Client: My target is an ATP-binding protein from Streptosporangiales, possibly just one domain of it. The site is a mostly helical surface mixing charged and hydrophobic side chains.

The target sequence is MSPSSVVLLPYAPSSVAVARQCLSADLHEWGVYETAIDDAVLVVSELLSNALRHAHPLPCGQVRVAWRWTDGHVEVAVSDGGAATEPRAGRAPLSSLGGRGLGIVEYLADRWGVRHDGEVTTVWAVVTALNPAMNGHVPVPEPVVQECI

My starting minibinder, 86 residues long, is SPEERRLVQEKLREVRQTLREAAKEDDEPTWEEYQEFVLAALQLQHAVRHARRTSEAEYRALAANLREKQRRFWEAKAELRRRRAQ

Predicted complex (target, then binder):
Amino acid sequence: MSPSSVVLLPYAPSSVAVARQCLSADLHEWGVYETAIDDAVLVVSELLSNALRHAHPLPCGQVRVAWRWTDGHVEVAVSDGGAATEPRAGRAPLSSLGGRGLGIVEYLADRWGVRHDGEVTTVWAVVTALNPAMNGHVPVPEPVVQECI
Amino acid sequence: SPEERRLVQEKLREVRQTLREAAKEDDEPTWEEYQEFVLAALQLQHAVRHARRTSEAEYRALAANLREKQRRFWEAKAELRRRRAQ
Repeated sequence: MSPSSVVLLPYAPSSVAVARQCLSADLHEWGVYETAIDDAVLVVSELLSNALRHAHPLPCGQVRVAWRWTDGHVEVAVSDGGAATEPRAGRAPLSSLGGRGLGIVEYLADRWGVRHDGEVTTVWAVVTALNPAMNGHVPVPEPVVQECI
Repeated sequence: SPEERRLVQEKLREVRQTLREAAKEDDEPTWEEYQEFVLAALQLQHAVRHARRTSEAEYRALAANLREKQRRFWEAKAELRRRRAQ
């Protein structure tokens, strides 16, 4: 069984703190190691902050945040109504190459990507909840995910 | 150097603990400064892990960047506290 949660939050900066608290509480309850919880919290914070600053809300006026715990991995995802300046060639924002984007995610996630489903854009990331040698563990068989939509 | 690497790693642990404690406050107005501080710490940590490809000048620049982001974060927190105490 893979425990998961989904929350719909106001499209406001205060929702970052709410998302952090809810994610942390769930991961503690699910038995995730504290260092992985800390990393996931930083990742979801950057994903959500990026959406709030650079994208539009979902049609309902909110932002959707989801997470799942599966076999030593925490997956987090943020869904919004898209942005005027989106990557078009399936390329995710690359903050380490000098652009604005997901710098914390790039350093902490094993893999991440962007998915489009109609007017909904989802940015997702996977954090491995094992030992500090996560960079040497290659759970990412694929490069940055190509957008299907 | 191994000793410099160990000292930097120890400093990064202290910085992460500080960031964890700061995140417990409802301080959304300082969240951007917080994220810049976190990123600077991660950049330095990355450089330490890849020491053979990182020059002494690069280490100094990253350390200086971390100190600047830390300073800006604490200044933003102090300003927020002053506004709340009015």

Consultant: All structures and binding outcomes here are predicted from models of the complex, not measured. Mutations are always in the binder, and each mutant is built on and compared with the incumbent, the best design so far.

Client: Take p.Arg20Glu, p.Ala23Asp, p.Leu39Phe and p.Arg49Tyr. Binder Arg20 pairs with target Asp38, Ala23 makes a backbone hydrogen bond to target Arg20, Leu39 rests on target Gly103 and Tyr107, and Arg49 has no lasting contact. Would this mutant outcompete the starting design?

Consultant: No, it is predicted to lose, with no reliable pose. Glutamate facing target Asp38 may turn attraction into repulsion, though any of the four could contribute.

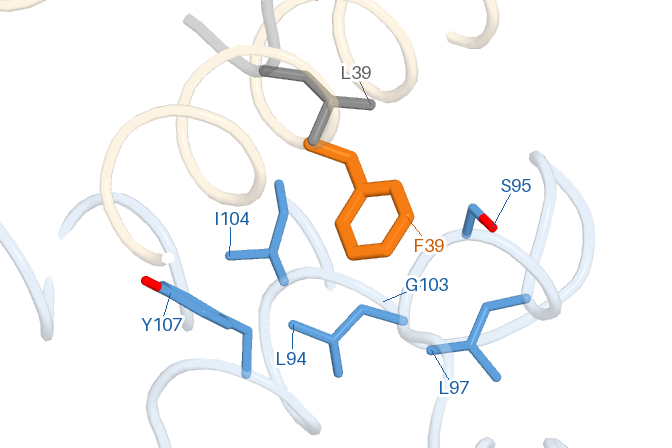
The p.Leu39Phe site near target Gly103, Ile104 and Tyr107, with the old side chain gray, the new one orange and target residues blue. These views use one predicted model apiece and draw its polar contacts as dashes; the description keeps to bonds found in a majority of the models.

Client: Consider p.Ala23Ser and p.Gln43Met, at the contacts with target Arg20 and Tyr107 respectively. Would swapping to this mutant improve our hit?

Consultant: No, it is a lateral change in the predictions. Met43 still lies against target Tyr107. Ser23 only grazes target Arg20, but binder Asp27 gains a salt bridge there, perhaps compensating.

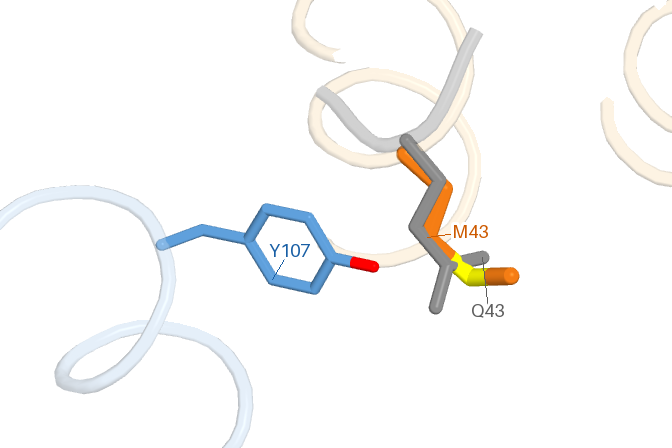
The p.Gln43Met site beside target Tyr107, with the old binder laid onto the new pose.

Client: Binder Arg16 pairs with target Asp39, and binder Arg20 with target Asp38, while Leu39 and Gln43 touch target Tyr107. Verdict on p.Arg16Lys, p.Arg20Phe, p.Leu39Ala and p.Gln43Arg?

Consultant: Predicted detrimental, and the placement becomes uncertain. Phenylalanine cannot form a salt bridge and alanine offers less hydrophobic surface, so both charge pairing and packing may suffer.

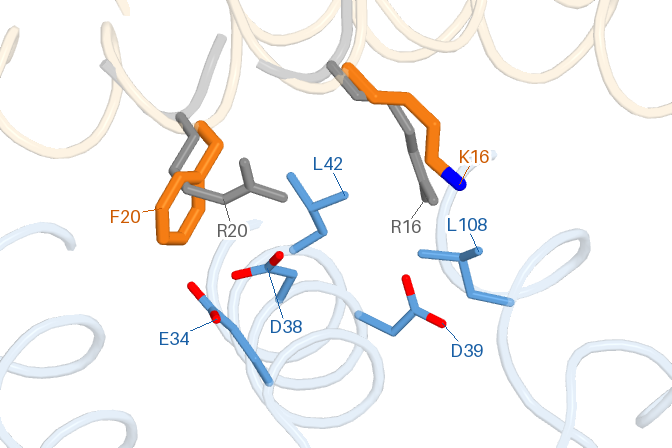
The p.Arg16Lys and p.Arg20Phe sites near target Asp38 and Asp39, with the mutant laid onto the earlier pose.

Client: Ala23 has its backbone bond to target Arg20, Val38 touches target Leu42 and Ile104, and Tyr59 is off the interface. How does binding shift, if at all, with p.Ala23Phe, p.Val38Ile and p.Tyr59Phe?

Consultant: Predicted binding shifts sharply upward, making this the incumbent. Phe23 keeps the bond and adds packing against target Arg20, Val41 and Leu42, while Ile38 keeps the same partners. Covering that hydrophobic patch is a likely reason, although the pose also moves and the ring isn't tested alone.

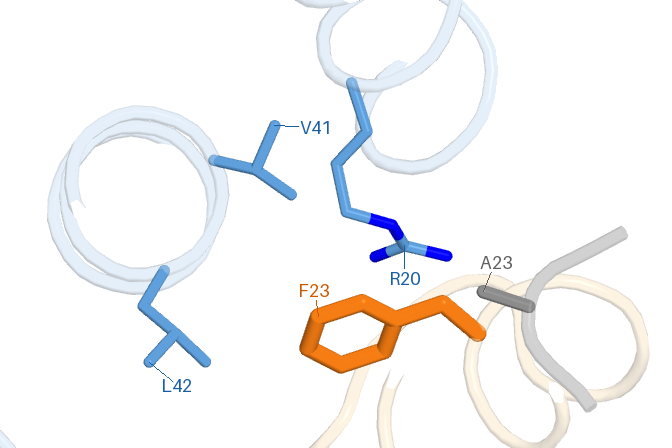
The p.Ala23Phe site with target Arg20, Val41 and Leu42.

Client: Try p.Arg16Ile, p.Glu28Ala, p.Ile38Tyr and p.Leu39Ala. Arg16 now pairs with target Asp38 and Glu28 with target Arg53, while Ile38 and Leu39 flank target Ile104. Would this outcompete the incumbent?

Consultant: No, it is expected to lose badly, and no dependable pose emerges. Two salt bridges become impossible, and tyrosine may crowd the hydrophobic contact.

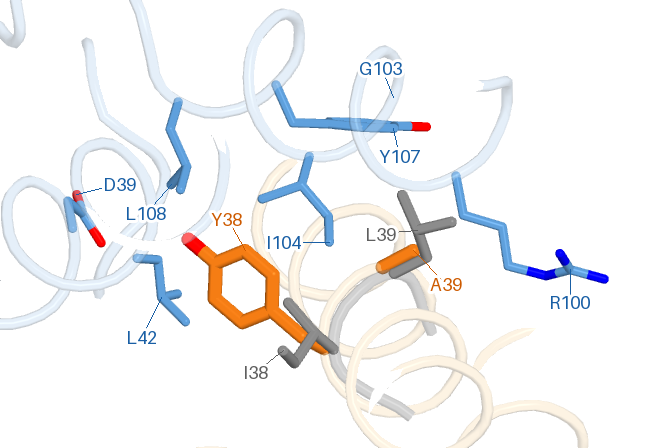
The p.Leu39Ala and p.Ile38Tyr sites near target Leu42, Ile104 and Tyr107, with the mutant laid onto the earlier pose.

Client: Neither Arg5 nor Arg52 of the binder steadily touches the target. Would adopting p.Arg5Gln and p.Arg52Glu improve our hit?

Consultant: No, the prediction is a setback. The replacements make no lasting contact either, but the pose moves and binder Arg16 loses target Thr35 and Asp38. Any effect seems indirect.

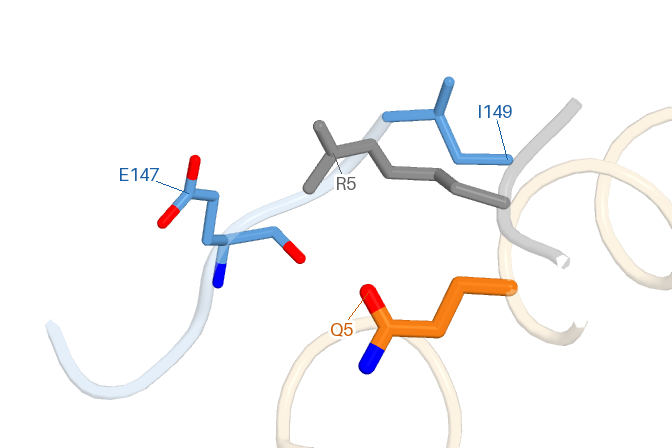
The p.Arg5Gln site with target Glu147 and Ile149.

Client: Phe23 covers target Arg20, Val41 and Leu42, and Pro29 only brushes the site. Glu28 and Glu36 pair with target Arg53 and Arg100 respectively. Verdict on p.Phe23His, p.Glu28Asp, p.Pro29Phe and p.Glu36Ile?

Consultant: Strongly detrimental, as modelled. His23 misses target Leu42, and the other three make no steady contact. Aspartate keeps the charge at 28 but may lack the reach.

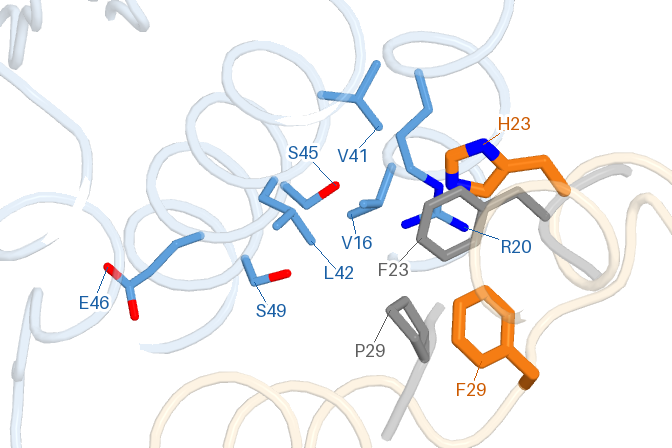
The p.Phe23His and p.Pro29Phe sites near target Arg20, Val41, Leu42 and Ser49.

Client: Ala63 and Ala78 sit in the binder's third helix, off the interface. How does binding shift with p.Ala63Met and p.Ala78Glu?

Consultant: It shifts upward in the prediction, so both carry forward. The pose adjusts, but neither new residue engages the target, and contacts don't explain the gain.

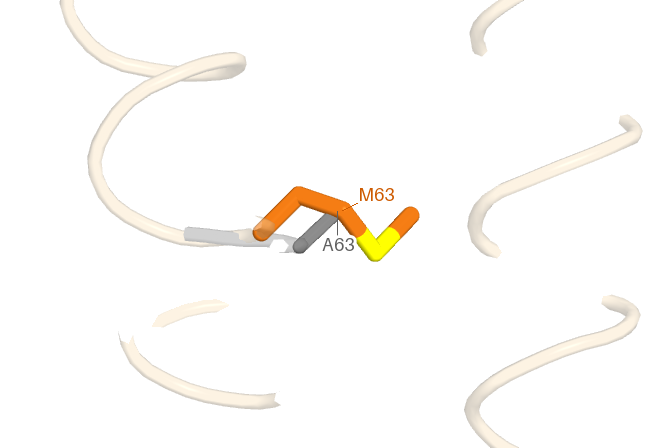
The p.Ala63Met site, with no target residue close enough to draw.

Client: Consider p.Leu19Tyr, p.Glu28Ser, p.His46Glu and p.Arg52Glu. Glu28 touches target Pro13, Val16 and Ser49, His46 leans on target Tyr107, and the others have no stable partner. Would this beat the incumbent?

Consultant: No, it is predicted to fall far behind. Tyr19 gains target Asp38 and Leu42, and Glu46 stays on target Tyr107, but Ser28 merely grazes target Pro13. Shortening that side chain may loosen the binder's loop from the site.

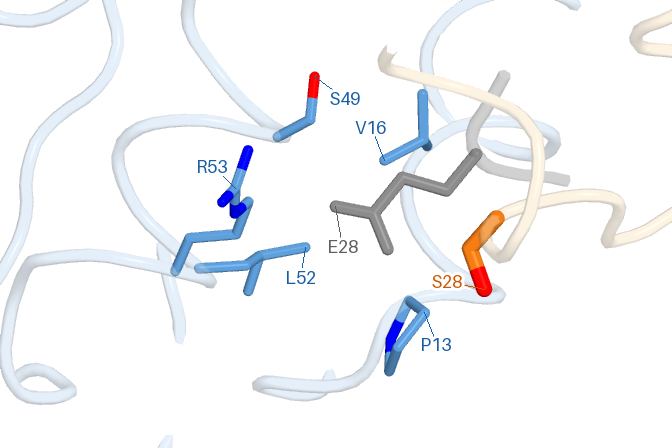
The p.Glu28Ser site near target Pro13, Val16, Ser49 and Arg53.

Client: Binder Lys11, Lys24 and Ala57 lack persistent target contacts. Would switching to p.Lys11Tyr, p.Lys24Thr and p.Ala57Glu improve our hit?

Consultant: No, a large setback is predicted. Thr24 just brushes target Arg20, and the shifted pose loses hydrogen bonds to target Thr35 and Arg20. The mutated residues' own contacts offer little explanation.

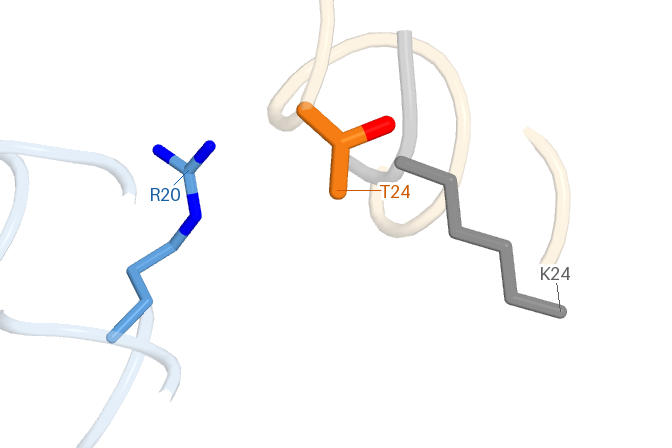
The p.Lys24Thr site beside target Arg20.

Client: In the binder's loop, Asp27 touches target Ser14, Ala17 and Arg20, and Thr30 skims target Glu46, Ser49 and Arg53. Ile38 meets target Leu42 and Ile104, while Lys77 makes no contact. Verdict on p.Asp27Thr, p.Thr30Val, p.Ile38Val and p.Lys77Tyr?

Consultant: Predicted beneficial, giving a new incumbent. Thr27 hydrogen-bonds to target Arg20, the restored Val38 keeps both partners, and Val30 and Tyr77 stay clear. Binder Glu28 gains a salt bridge and backbone bond with target Arg53, so a better-seated loop may be responsible.

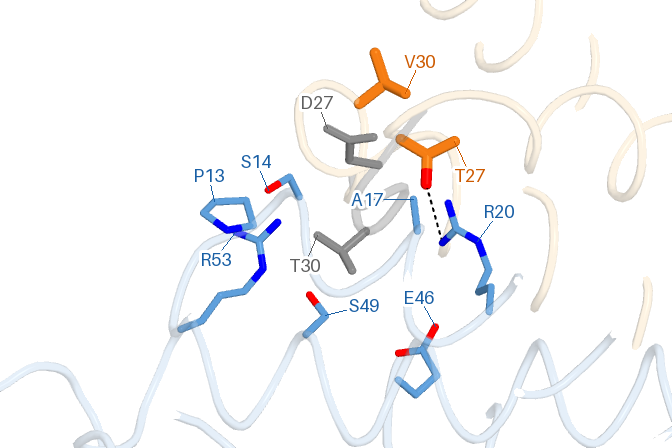
The p.Asp27Thr and p.Thr30Val sites near target Ser14, Arg20, Ser49 and Arg53.

Client: Binder Gln9 and Glu75 have no steady target partners. How does binding shift with p.Gln9Arg and p.Glu75Arg?

Consultant: Steeply downward, by prediction. The binder takes a different pose, with Arg9 grazing target Gly136 and Arg75 still unengaged. Added positive charge might favor another placement, but that is speculative.

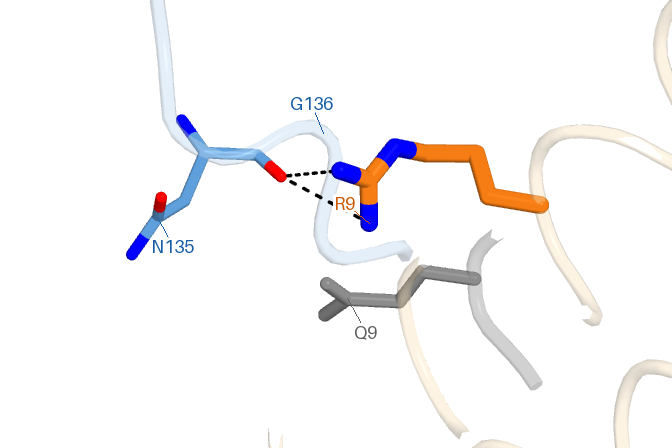
The p.Gln9Arg site near target Asn135 and Gly136, with the old binder laid onto the new pose.

Client: Take p.Arg20Glu, p.Asp26His, p.Glu32Asp and p.Leu39Arg. Binder Arg20 pairs with target Glu34 and Asp38, Leu39 lies against target Arg100, Gly103, Ile104 and Tyr107, and the other two make glancing contacts. Would this outcompete the incumbent?

Consultant: No, it is expected to lose heavily, with no credible pose. Glu20 would face acids, and Arg39 would bring charge into a largely hydrophobic patch beside another arginine. Either could be costly.

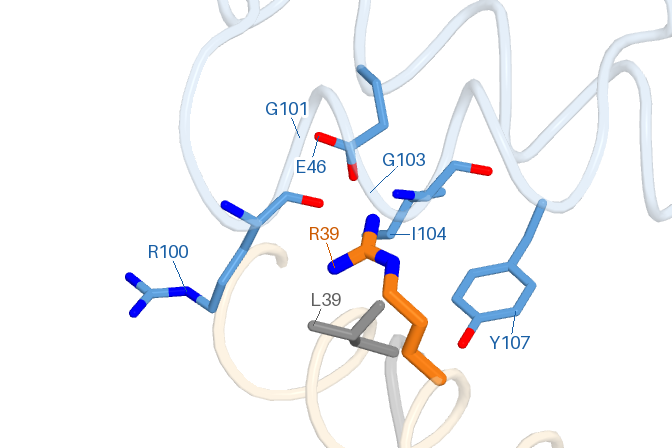
The p.Leu39Arg site near target Arg100, Ile104 and Tyr107, with the mutant laid onto the earlier pose.

Client: Arg16 holds target Thr35 and Asp38, Glu25 brushes target Ala17 and Arg20, and Glu28 bonds to target Ser49 and Arg53. Would p.Arg16Ile, p.Glu25Asp and p.Glu28His improve our hit?

Consultant: No, the models indicate a major setback and cannot place the binder reliably. Removing the salt-bridging charges at both 16 and 28 is the probable cause.

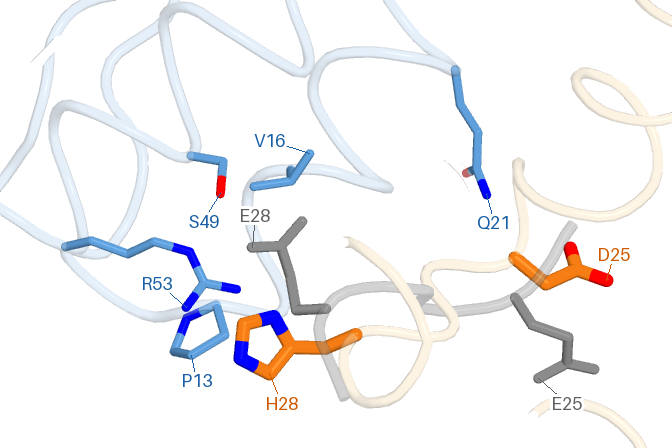
The p.Glu28His and p.Glu25Asp sites near target Pro13, Gln21, Ser49 and Arg53, with the mutant laid onto the earlier pose.

Client: Phe23 covers target Arg20, Val41 and Leu42, and Glu36 pairs with target Arg100. Val38 meets target Leu42 and Ile104, and His46 target Tyr107. Verdict on p.Phe23Val, p.Glu36Asp, p.Val38Ile and p.His46Trp?

Consultant: Predicted to be severely detrimental. Asp36, Ile38 and Trp46 keep their partners, but Val23 misses target Leu42, as histidine does. That suggests phenylalanine's reach matters, without isolating it.

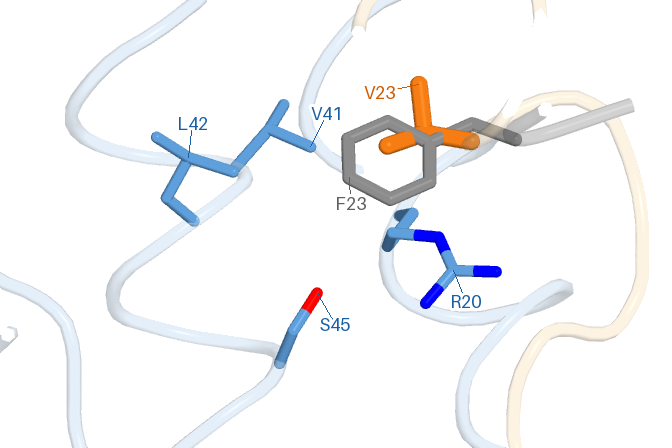
The p.Phe23Val site with target Arg20, Val41, Leu42 and Ser45.

Client: Tyr34 lightly touches target Leu42, Ser45 and Glu46, while Thr18 and Val48 are off the interface. How does binding shift with p.Thr18Ile, p.Tyr34Ala and p.Val48Leu?

Consultant: Upward, the models say, so this becomes the incumbent. None of the replacements steadily touches the target. Phe23 regains its backbone bond to target Arg20 but lets go of target Val41, and binder Asp26 gains target Ser14. Removing tyrosine's bulk might let the helices settle, though the three mutations share the credit.

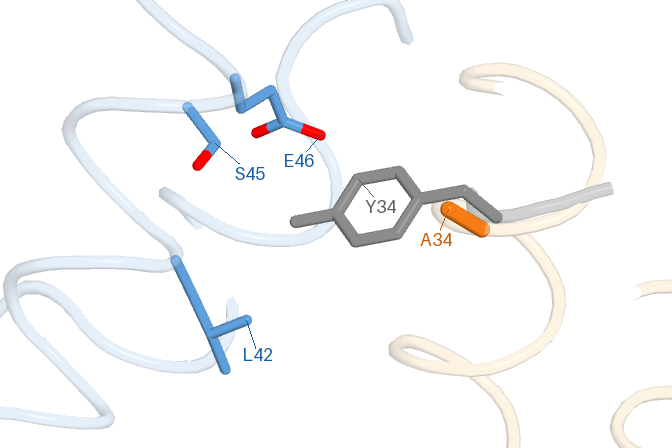
The p.Tyr34Ala site near target Leu42, Ser45 and Glu46.

Client: Consider p.Arg20Phe, p.Phe23Tyr, p.Asp26Asn and p.Leu42Val. Binder Arg20 pairs with target Asp38, Phe23 touches target Arg20 and Leu42, and Asp26 target Ser14. Binder Leu42 nestles against target Ile104, Tyr107 and Leu108. Would this outcompete the incumbent?

Consultant: No, it is predicted to lose by a wide margin, without a trustworthy pose. The salt bridge cannot form, and the shorter valine may leave the hydrophobic patch underfilled.

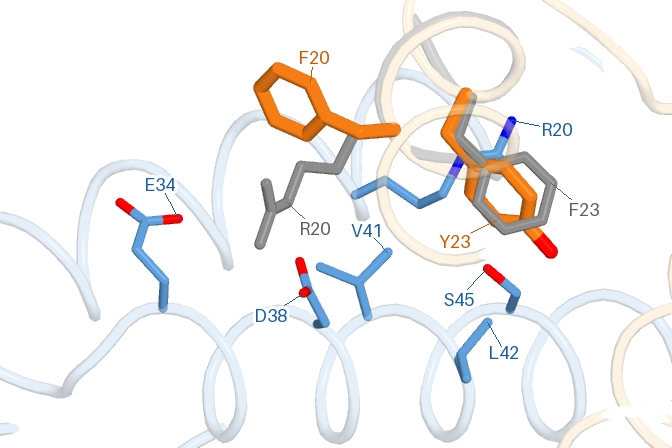
The p.Phe23Tyr and p.Arg20Phe sites near target Arg20, Asp38 and Leu42, with the mutant laid onto the earlier pose.

Client: Which design comes out best overall?

Consultant: The incumbent that adds p.Thr18Ile, p.Tyr34Ala and p.Val48Leu. It has a confidently modelled interface and is predicted to bind far better than the start.

Its sequence is SPEERRLVQEKLREVRQILREAFKEDTEPVWEEAQEFVLAALQLQHALRHARRTSEAEFRALMANLREKQRRFWEAYEELRRRRAQ

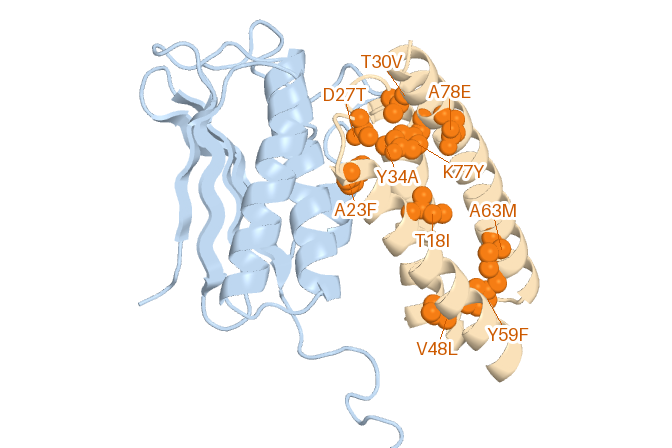
The final complex, with the target pale blue, the binder pale orange and side chains that differ from the start as orange spheres.

Client: So what does this target want from a binder?

Consultant: The predictions favor arginines at binder 16 and 20 facing target Asp38 and Asp39, and phenylalanine at 23 spanning target Arg20 and Leu42. In the loop, they favor glutamate at 28, long enough to reach target Ser49 and Arg53, with Thr27 bonding to target Arg20.

Along the second helix, binder Trp31 lies over target Ser45, Glu46, Ser49, Arg53 and Ile104, and Gln35 bonds to target Glu46, though neither is varied here. Binder Val38, Leu39 and Leu42 supply aliphatic packing across target Leu42, Ile104, Tyr107 and Leu108, with Gln43 and His46 also resting on that tyrosine. Both valine and isoleucine appear in improved designs at 38.

Since the mutations come in groups, the warnings are inferences. The predictions discourage replacing either arginine, changing Glu28, trading away Phe23, or making Leu39 smaller, aromatic or charged. Avoid assuming that positions off the interface are free to change, because mutations there move predicted binding in both directions.